Changing a nanobody's side chains at the surface of GrpE

The binder covered a patch of strands and neighboring loops on GrpE, a nucleotide exchange factor from Mycoplasmopsis, where nonpolar side chains lay among charged ones. It was a nanobody (VHH) of 113 residues. All structures here were computed, and every statement about binding is a prediction drawn from a modeled interface, with nothing measured.

Target sequence, possibly a single domain: MGFNIVSKQFENLLEENGVQLIRPELNTEFNPEFQEAIDFKEDSESHNKVLKVVRLGFSLNGRVVVPASVILSKKISN

Starting nanobody: DVQLVESGGGLVQPGGSLRLSCAASESFASRHSVAWYRQGPGEQRELVAVIFLLGGLDYADSVKGRFTISRDNAKNMVYLLMSNLRPEDTAVYYCNRFGGSPWGQGTQVTVSS

Modelled complex:
């Protein structure tokens, strides 16, 4: 509860100054405009989906400055 | 906004080898996951190999065991070593940030007897 409240206040301050956080949703399609894929892990169900967000990104005034760092799924057939 | 220049293509006989090079602006190879793509005559561009930022390697099934992607961060270079080449490997080969655009001019590889 307390950490979530402080984090939200910080995020609001960033937005007021033109900074938007890039927080990809898990299990969604990789989007290279906002994300950098830094590794992959084998997955039985999905391919090229966001498995983990290693680092949030941010944009400034509508321009991506740091993409989010993500790990992608790679489906393996056995 | 990063310039990538492909080179090393050429005419080679079946069973031969080539090494393609991807020269990038300083620090690009150490800051991004990099991929090789290819586009054959009348075909859509397809992913061939990826070297991920943390070192993971992934290959298209059609080239697995024959092609090797590698990175030299000191020289800011990414390579694609192609061995045991076949006529179906004939294509224009492109390097880029994995998932990125725009595309460079590419380098032509032609495998013909």
């Amino acid at each position: 509860m307390g950490f979530n409240i402080v984090s939200k206040q910080f995020e609001n301050l960033l937005e007021e100054n033109g900074v938007q956080l890039i927080r990809p949703e898990l299990n969604t399609e990789f989007n290279p405009e906002f994300q950098e894929a830094i590794d992959f892990k084998e997955d039985s169900e999905s391919h090229n989906k966001v498995l983990k967000v290693v680092r949030l990104g941010f944009s400034l005034n509508g321009r991506v400055v740091v993409p989010a760092s993500v790990i992608l799924s790679k489906k393996i057939s056995n | 906004d990063v310039q990538l220049v492909e080179s090393g293509g050429g005419l080679v006989q079946p069973g031969g080898s080539l090494r393609l090079s991807c020269a990038a602006s300083e620090s690009f190879a150490s800051r991004h996951s990099v991929a090789w793509y290819r586009q054959g005559p009348g075909e859509q561009r397809e992913l061939v190999a990826v070297i991920f930022l943390l070192g993971g390697l992934d290959y298209a099934d059609s080239v697995k065991g024959r092609f090797t992607i590698s990175r030299d961060n000191a020289k800011n270079m990414v390579y694609l070593l192609m061995s045991n080449l076949r006529p179906e490997d004939t294509a224009v080969y492109y390097c880029n940030r994995f998932g990125g655009s725009p595309w460079g001019q590419g380098t032509q590889v032609t495998v013909s007897s």

Numbering runs sequentially along each chain and follows no antibody scheme. At the outset, the binder's CDR1 met target E36 and A37, CDR2 covered A37 through F40 and reached K74, and CDR3 contacted F30, P32, E36 and A37. Each mutant changed binder residues in the reference, meaning the best design up to that point, and was compared with it.

1. L53->I improved predicted binding. In CDR2, the leucine had rested against target I38, while isoleucine touched both I38 and E36. Branching closer to the backbone probably let the same nonpolar bulk fit this stretch more closely. This mutant became the reference.

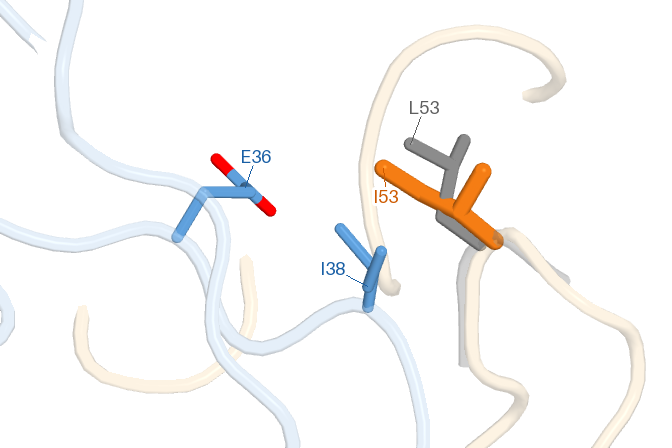
L53->I beside target E36 and I38, with the old side chain gray, the new one orange and target residues blue. Here and below, any dashes link polar atoms that lie close in one sampled model; the text counts only contacts that most of the models share.

2. R97->T brought a large predicted loss, and the nanobody could no longer be placed reliably. This CDR3 arginine had formed a salt bridge with target E36 and hydrogen bonds to the backbone of P32 and Q35. Threonine, short and uncharged, presumably could replace neither its reach nor its charge. R97 stayed.

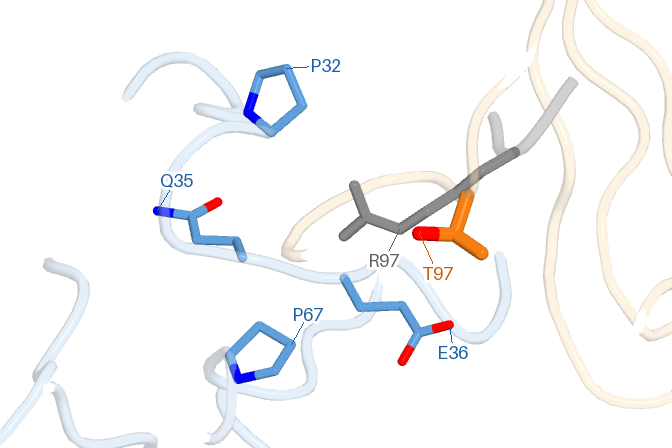
R97->T with target P32, Q35, E36 and P67.

3. With S33->F, predicted affinity was far lower and the binding position uncertain. The CDR1 serine had hydrogen-bonded through its backbone to target E36, and also to the backbone of A37. A phenyl ring has no hydroxyl and may have crowded this close approach, so serine was kept.

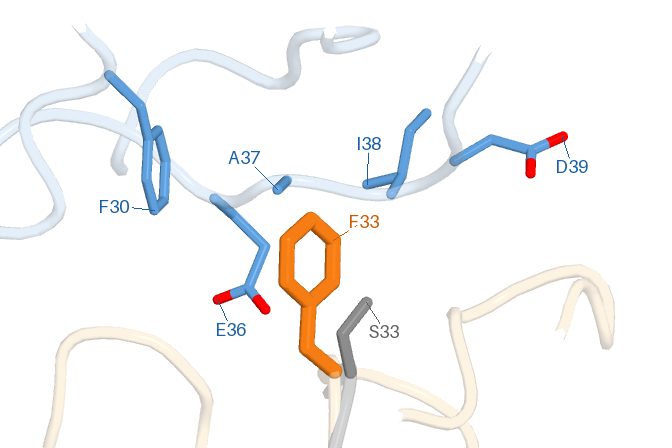
S33->F laid onto the reference pose, near target F30, E36, A37, I38 and D39.

4. F52->S came out far behind in the prediction, with no dependable model of the complex. The CDR2 phenylalanine had lain across target A37, I38, D39 and F40. A small polar serine would leave much of that surface uncovered, a likely reason for the loss. The change was dropped.

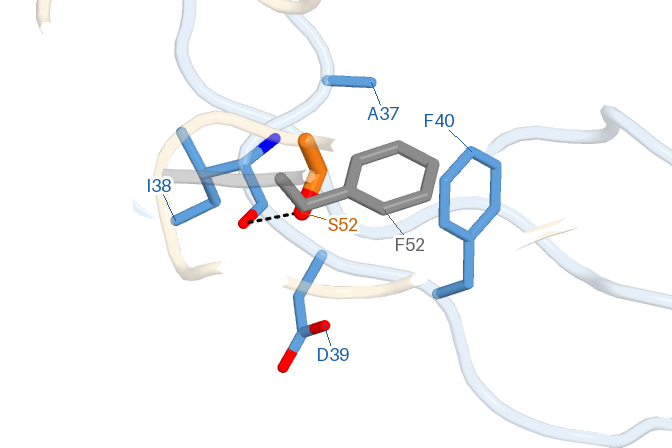
F52->S facing target A37, I38, D39 and F40.

5. S33->G sharply reduced predicted binding and left the pose unresolved. Glycine could not have crowded target E36 or A37, but it removed the hydroxyl and made the backbone more flexible. Together with the phenylalanine result, this suggested that the position needed a side chain both small and able to hydrogen-bond. S33 remained.

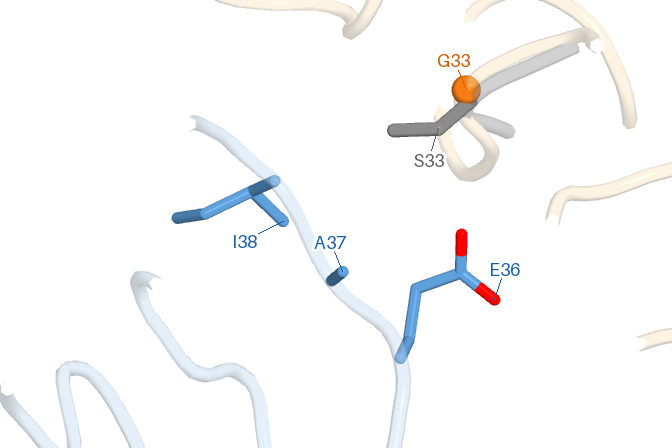
S33->G next to target E36, A37 and I38.

6. For I53->V/R97->G, the predicted loss was large and no trustworthy pose emerged. Valine shortened the side chain touching target E36 and I38, while glycine removed the arginine's salt bridge and hydrogen bonds. Given mutant 2, losing R97 could have been enough, so valine could not be judged separately. Neither change was kept.

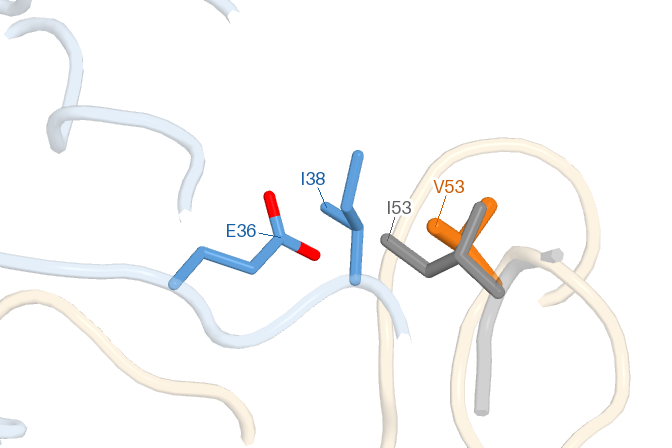
I53->V with target E36 and I38.

7. D58->Y/F98->Y came out ahead in the prediction. In CDR2, position 58 gave up its salt bridge with target K74, but the tyrosine lay against both K74 and F40. In CDR3, Y98 kept the phenylalanine's contacts with F30 and A37, lost the one with L72, and added hydrogen bonds to N48 and K74. Tyrosine's ring and hydroxyl plausibly suited this mix of nonpolar and polar groups, although the gain could not be assigned to either change alone. Both entered the reference.

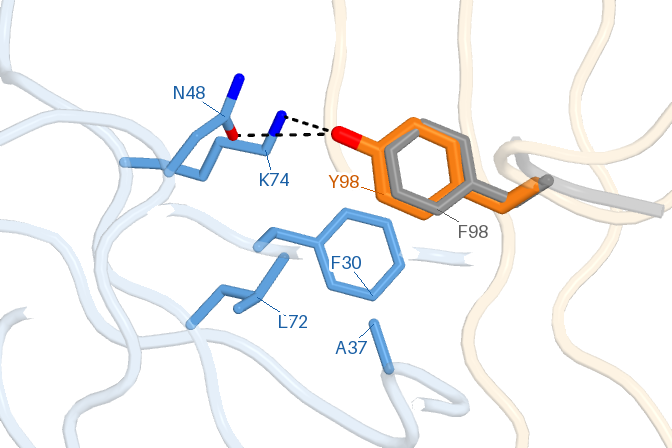
F98->Y among target F30, A37, N48, L72 and K74.

8. Predicted affinity was much lower for F52->N/L57->Y, whose placement was unreliable. Asparagine removed the ring covering target A37 through F40, and tyrosine enlarged a CDR2 residue that had only grazed F40. The resemblance to mutant 4 pointed toward position 52, though the tyrosine may have contributed. Both changes were discarded.

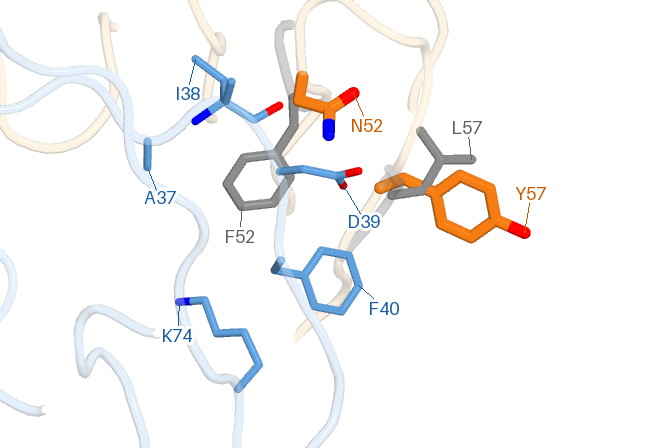
F52->N/L57->Y laid onto the reference pose, with target A37, I38, D39, F40 and K74.

9. G99->E produced a steep predicted loss, and the model did not settle on a binding position. This CDR3 glycine had only brushed target P32, so lost contacts did not explain the result. The loop may have favored glycine's backbone freedom or its lack of charge. G99 was retained.

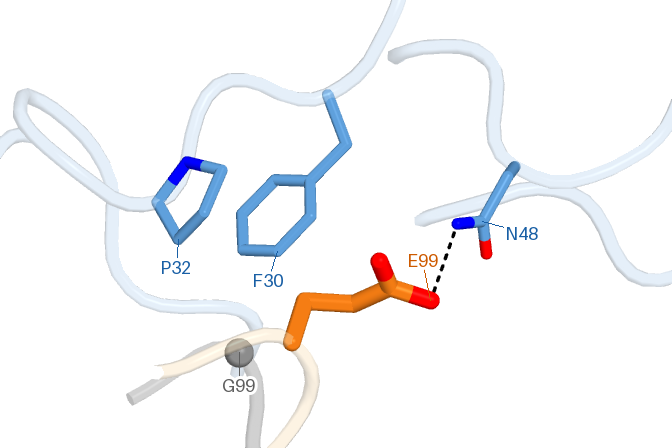
G99->E near target F30, P32 and N48.

10. F52->I left predicted binding greatly reduced, without a credible pose. Isoleucine kept the position nonpolar, but it is smaller than phenylalanine and branched. Covering target A37 through F40 therefore seemed to require the size or flat shape of the ring, beyond hydrophobicity alone. F52 stayed.

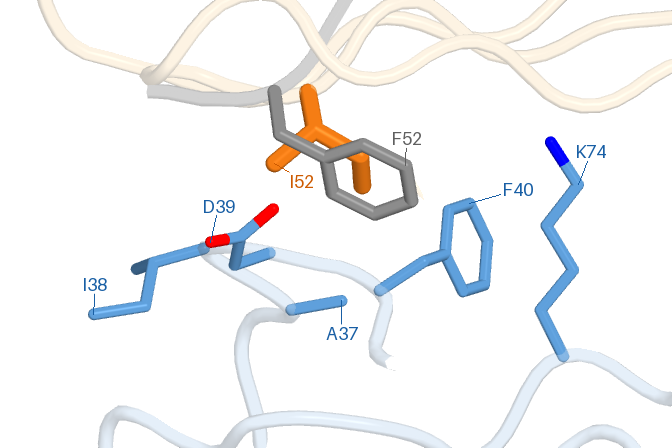
F52->I with target A37, I38, D39, F40 and K74.

11. L54->V fell far behind in the prediction and could not be positioned with confidence. The CDR2 leucine had touched target I38 and D39, and its backbone had hydrogen-bonded to that of I38. Valine has the same backbone groups, but its shorter side chain and early branch may have weakened the packing or shifted the loop. Leucine was kept.

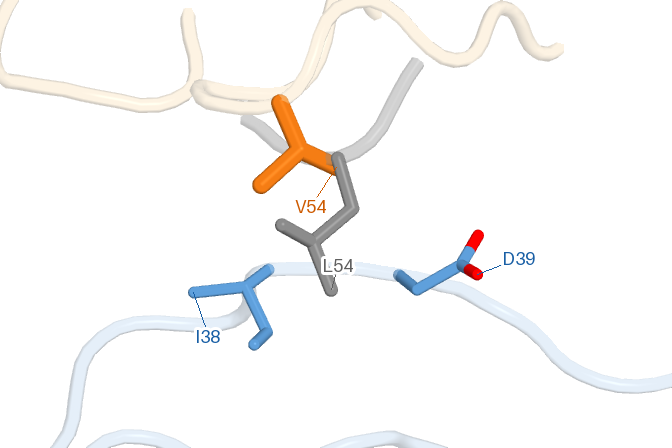
L54->V beside target I38 and D39.

12. With G56->N/Y58->S, predicted binding was essentially unchanged. Where the CDR2 glycine had scarcely met target D39 and F40, asparagine hydrogen-bonded to D39 and rested against F40. S58 still touched F40 and traded the tyrosine's packing against K74 for a hydrogen bond, while binder Y98 lost its own bond to K74. Gains and losses apparently balanced, and the reference stood.

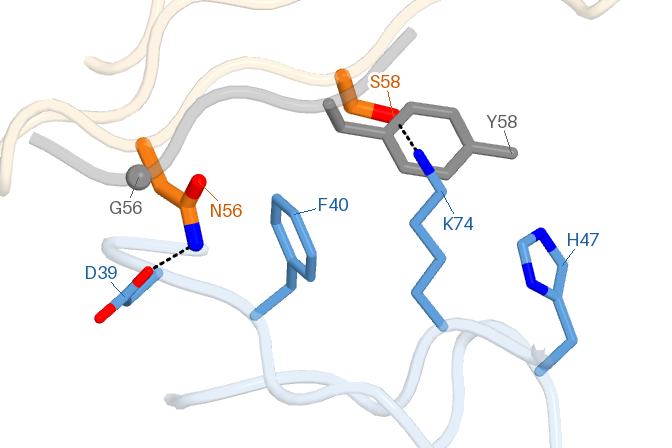
G56->N/Y58->S with target D39, F40, H47 and K74.

13. G56->N/Y58->N came out about level in the prediction. N56 again engaged target D39 and F40. N58 touched and hydrogen-bonded to K74 but no longer contacted F40. Binder Y98 again lost its bond to K74, and binder K64 came near that like-charged lysine. Position 58 thus seemed to tolerate smaller polar residues, at least alongside N56. The reference was retained.

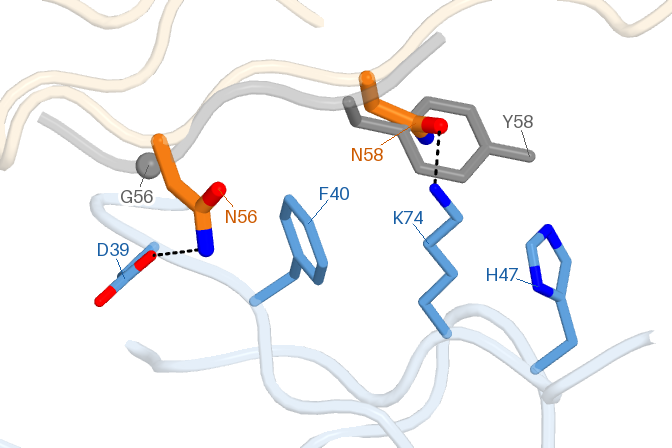
G56->N/Y58->N with target D39, F40, H47 and K74.

14. L57->E gave a predicted gain. Like the leucine before it, the glutamate made only glancing contact with target F40, so the contacts did not explain the improvement. A charged side chain may simply have suited a position on the fringe of the interface. This mutant became the reference.

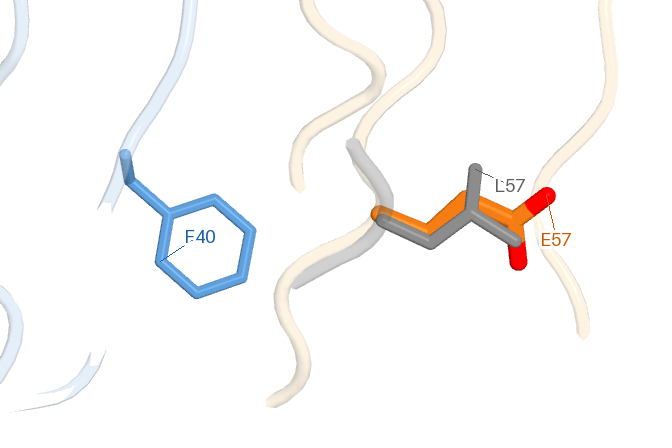
L57->E near target F40.

15. G56->S/G99->E lowered predicted affinity. S56 hydrogen-bonded to target D39 and touched F40. E99 lay against F30 and P32, which glycine had only skimmed, and hydrogen-bonded to N48, while binder Y98 gained contact with L72. Unlike mutant 9, this complex could be modeled, yet its added contacts brought no net benefit. Loop strain or the cost of partly burying a charge might explain both results, though S56 was not tested alone. Both glycines stayed.

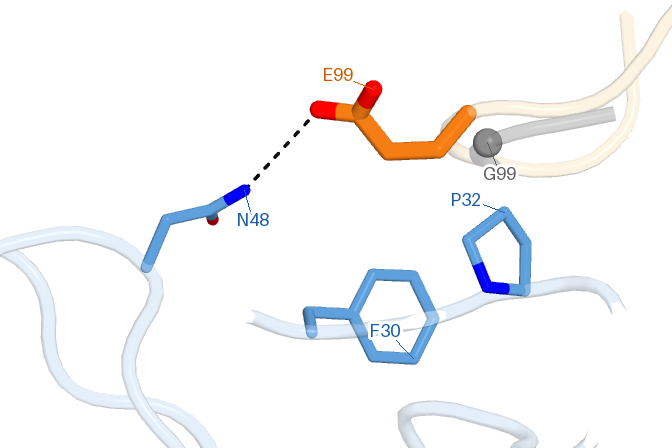
G99->E with target F30, P32 and N48.

16. F52->Y/I53->D caused a large predicted loss and left the pose in doubt. Tyrosine kept the ring over target A37 through F40 but added a hydroxyl that may not have fitted. Aspartate put a negative charge where isoleucine had touched acidic E36 and nonpolar I38. Either could have been responsible, and neither was carried forward.

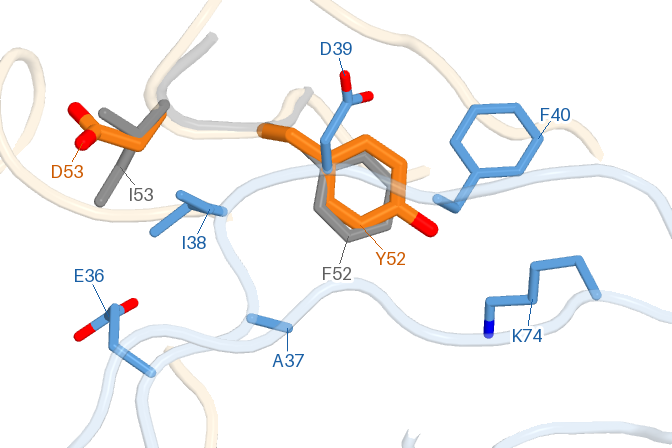
F52->Y/I53->D laid onto the reference pose, with target E36, A37, I38, D39, F40 and K74.

17. Under Y58->H/R97->Y, predicted binding was heavily reduced, with no reliable placement. Histidine offered a smaller ring to target F40 and K74, and tyrosine could not supply the arginine's salt bridge to E36. Because position 58 had accepted other residues and every replacement of R97 had accompanied a large predicted loss, the arginine was the likelier cause. The reference stood.

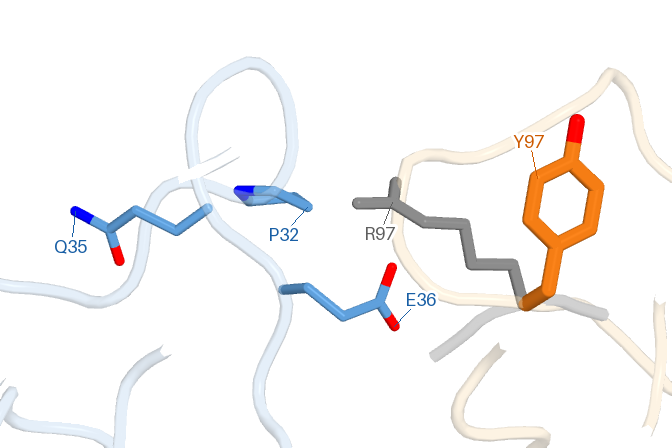
R97->Y laid onto the reference pose, near target P32, Q35 and E36.

The best design overall was mutant 14, carrying L53->I/L57->E/D58->Y/F98->Y. It came out far ahead of the starting nanobody in the prediction, although its modeled interface was only moderately certain. That interface also included hydrogen bonds from binder H32 to target E36 and from framework residue D61 to target S77.

Final nanobody: DVQLVESGGGLVQPGGSLRLSCAASESFASRHSVAWYRQGPGEQRELVAVIFILGGEYYADSVKGRFTISRDNAKNMVYLLMSNLRPEDTAVYYCNRYGGSPWGQGTQVTVSS

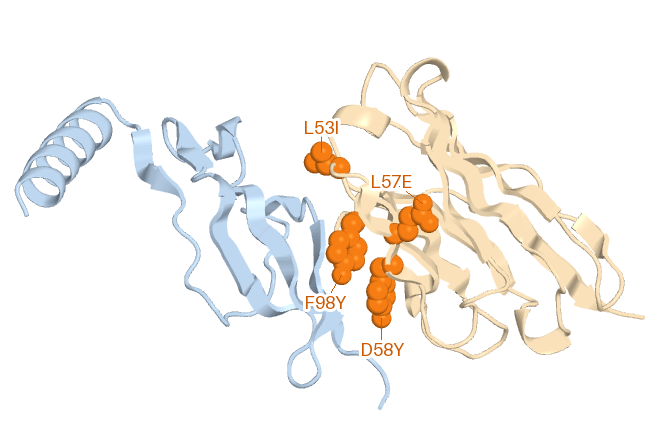
The final complex, with the target pale blue, the binder pale orange and side chains that differ from the start as orange spheres.

On this target, the predictions favored a binder that closely followed the stretch from E36 to F40. Binder positions 33, 52, 54 and 97 appeared to carry the interface: a small hydroxyl-bearing serine near target E36 and A37, a phenylalanine ring across A37 through F40, a leucine against I38 and D39, and a long, positive arginine reaching E36 and the nearby backbone. Around that core, they favored isoleucine at binder position 53, glutamate at 57, and tyrosines at 58 and 98, taken as a pair, toward target F30, F40, N48 and K74.

The predictions argued against replacing binder S33 or R97, shrinking F52 or L54, and putting glutamate in place of G99. Positions 56 and 58 were more forgiving, but new hydrogen bonds there did not guarantee higher predicted affinity.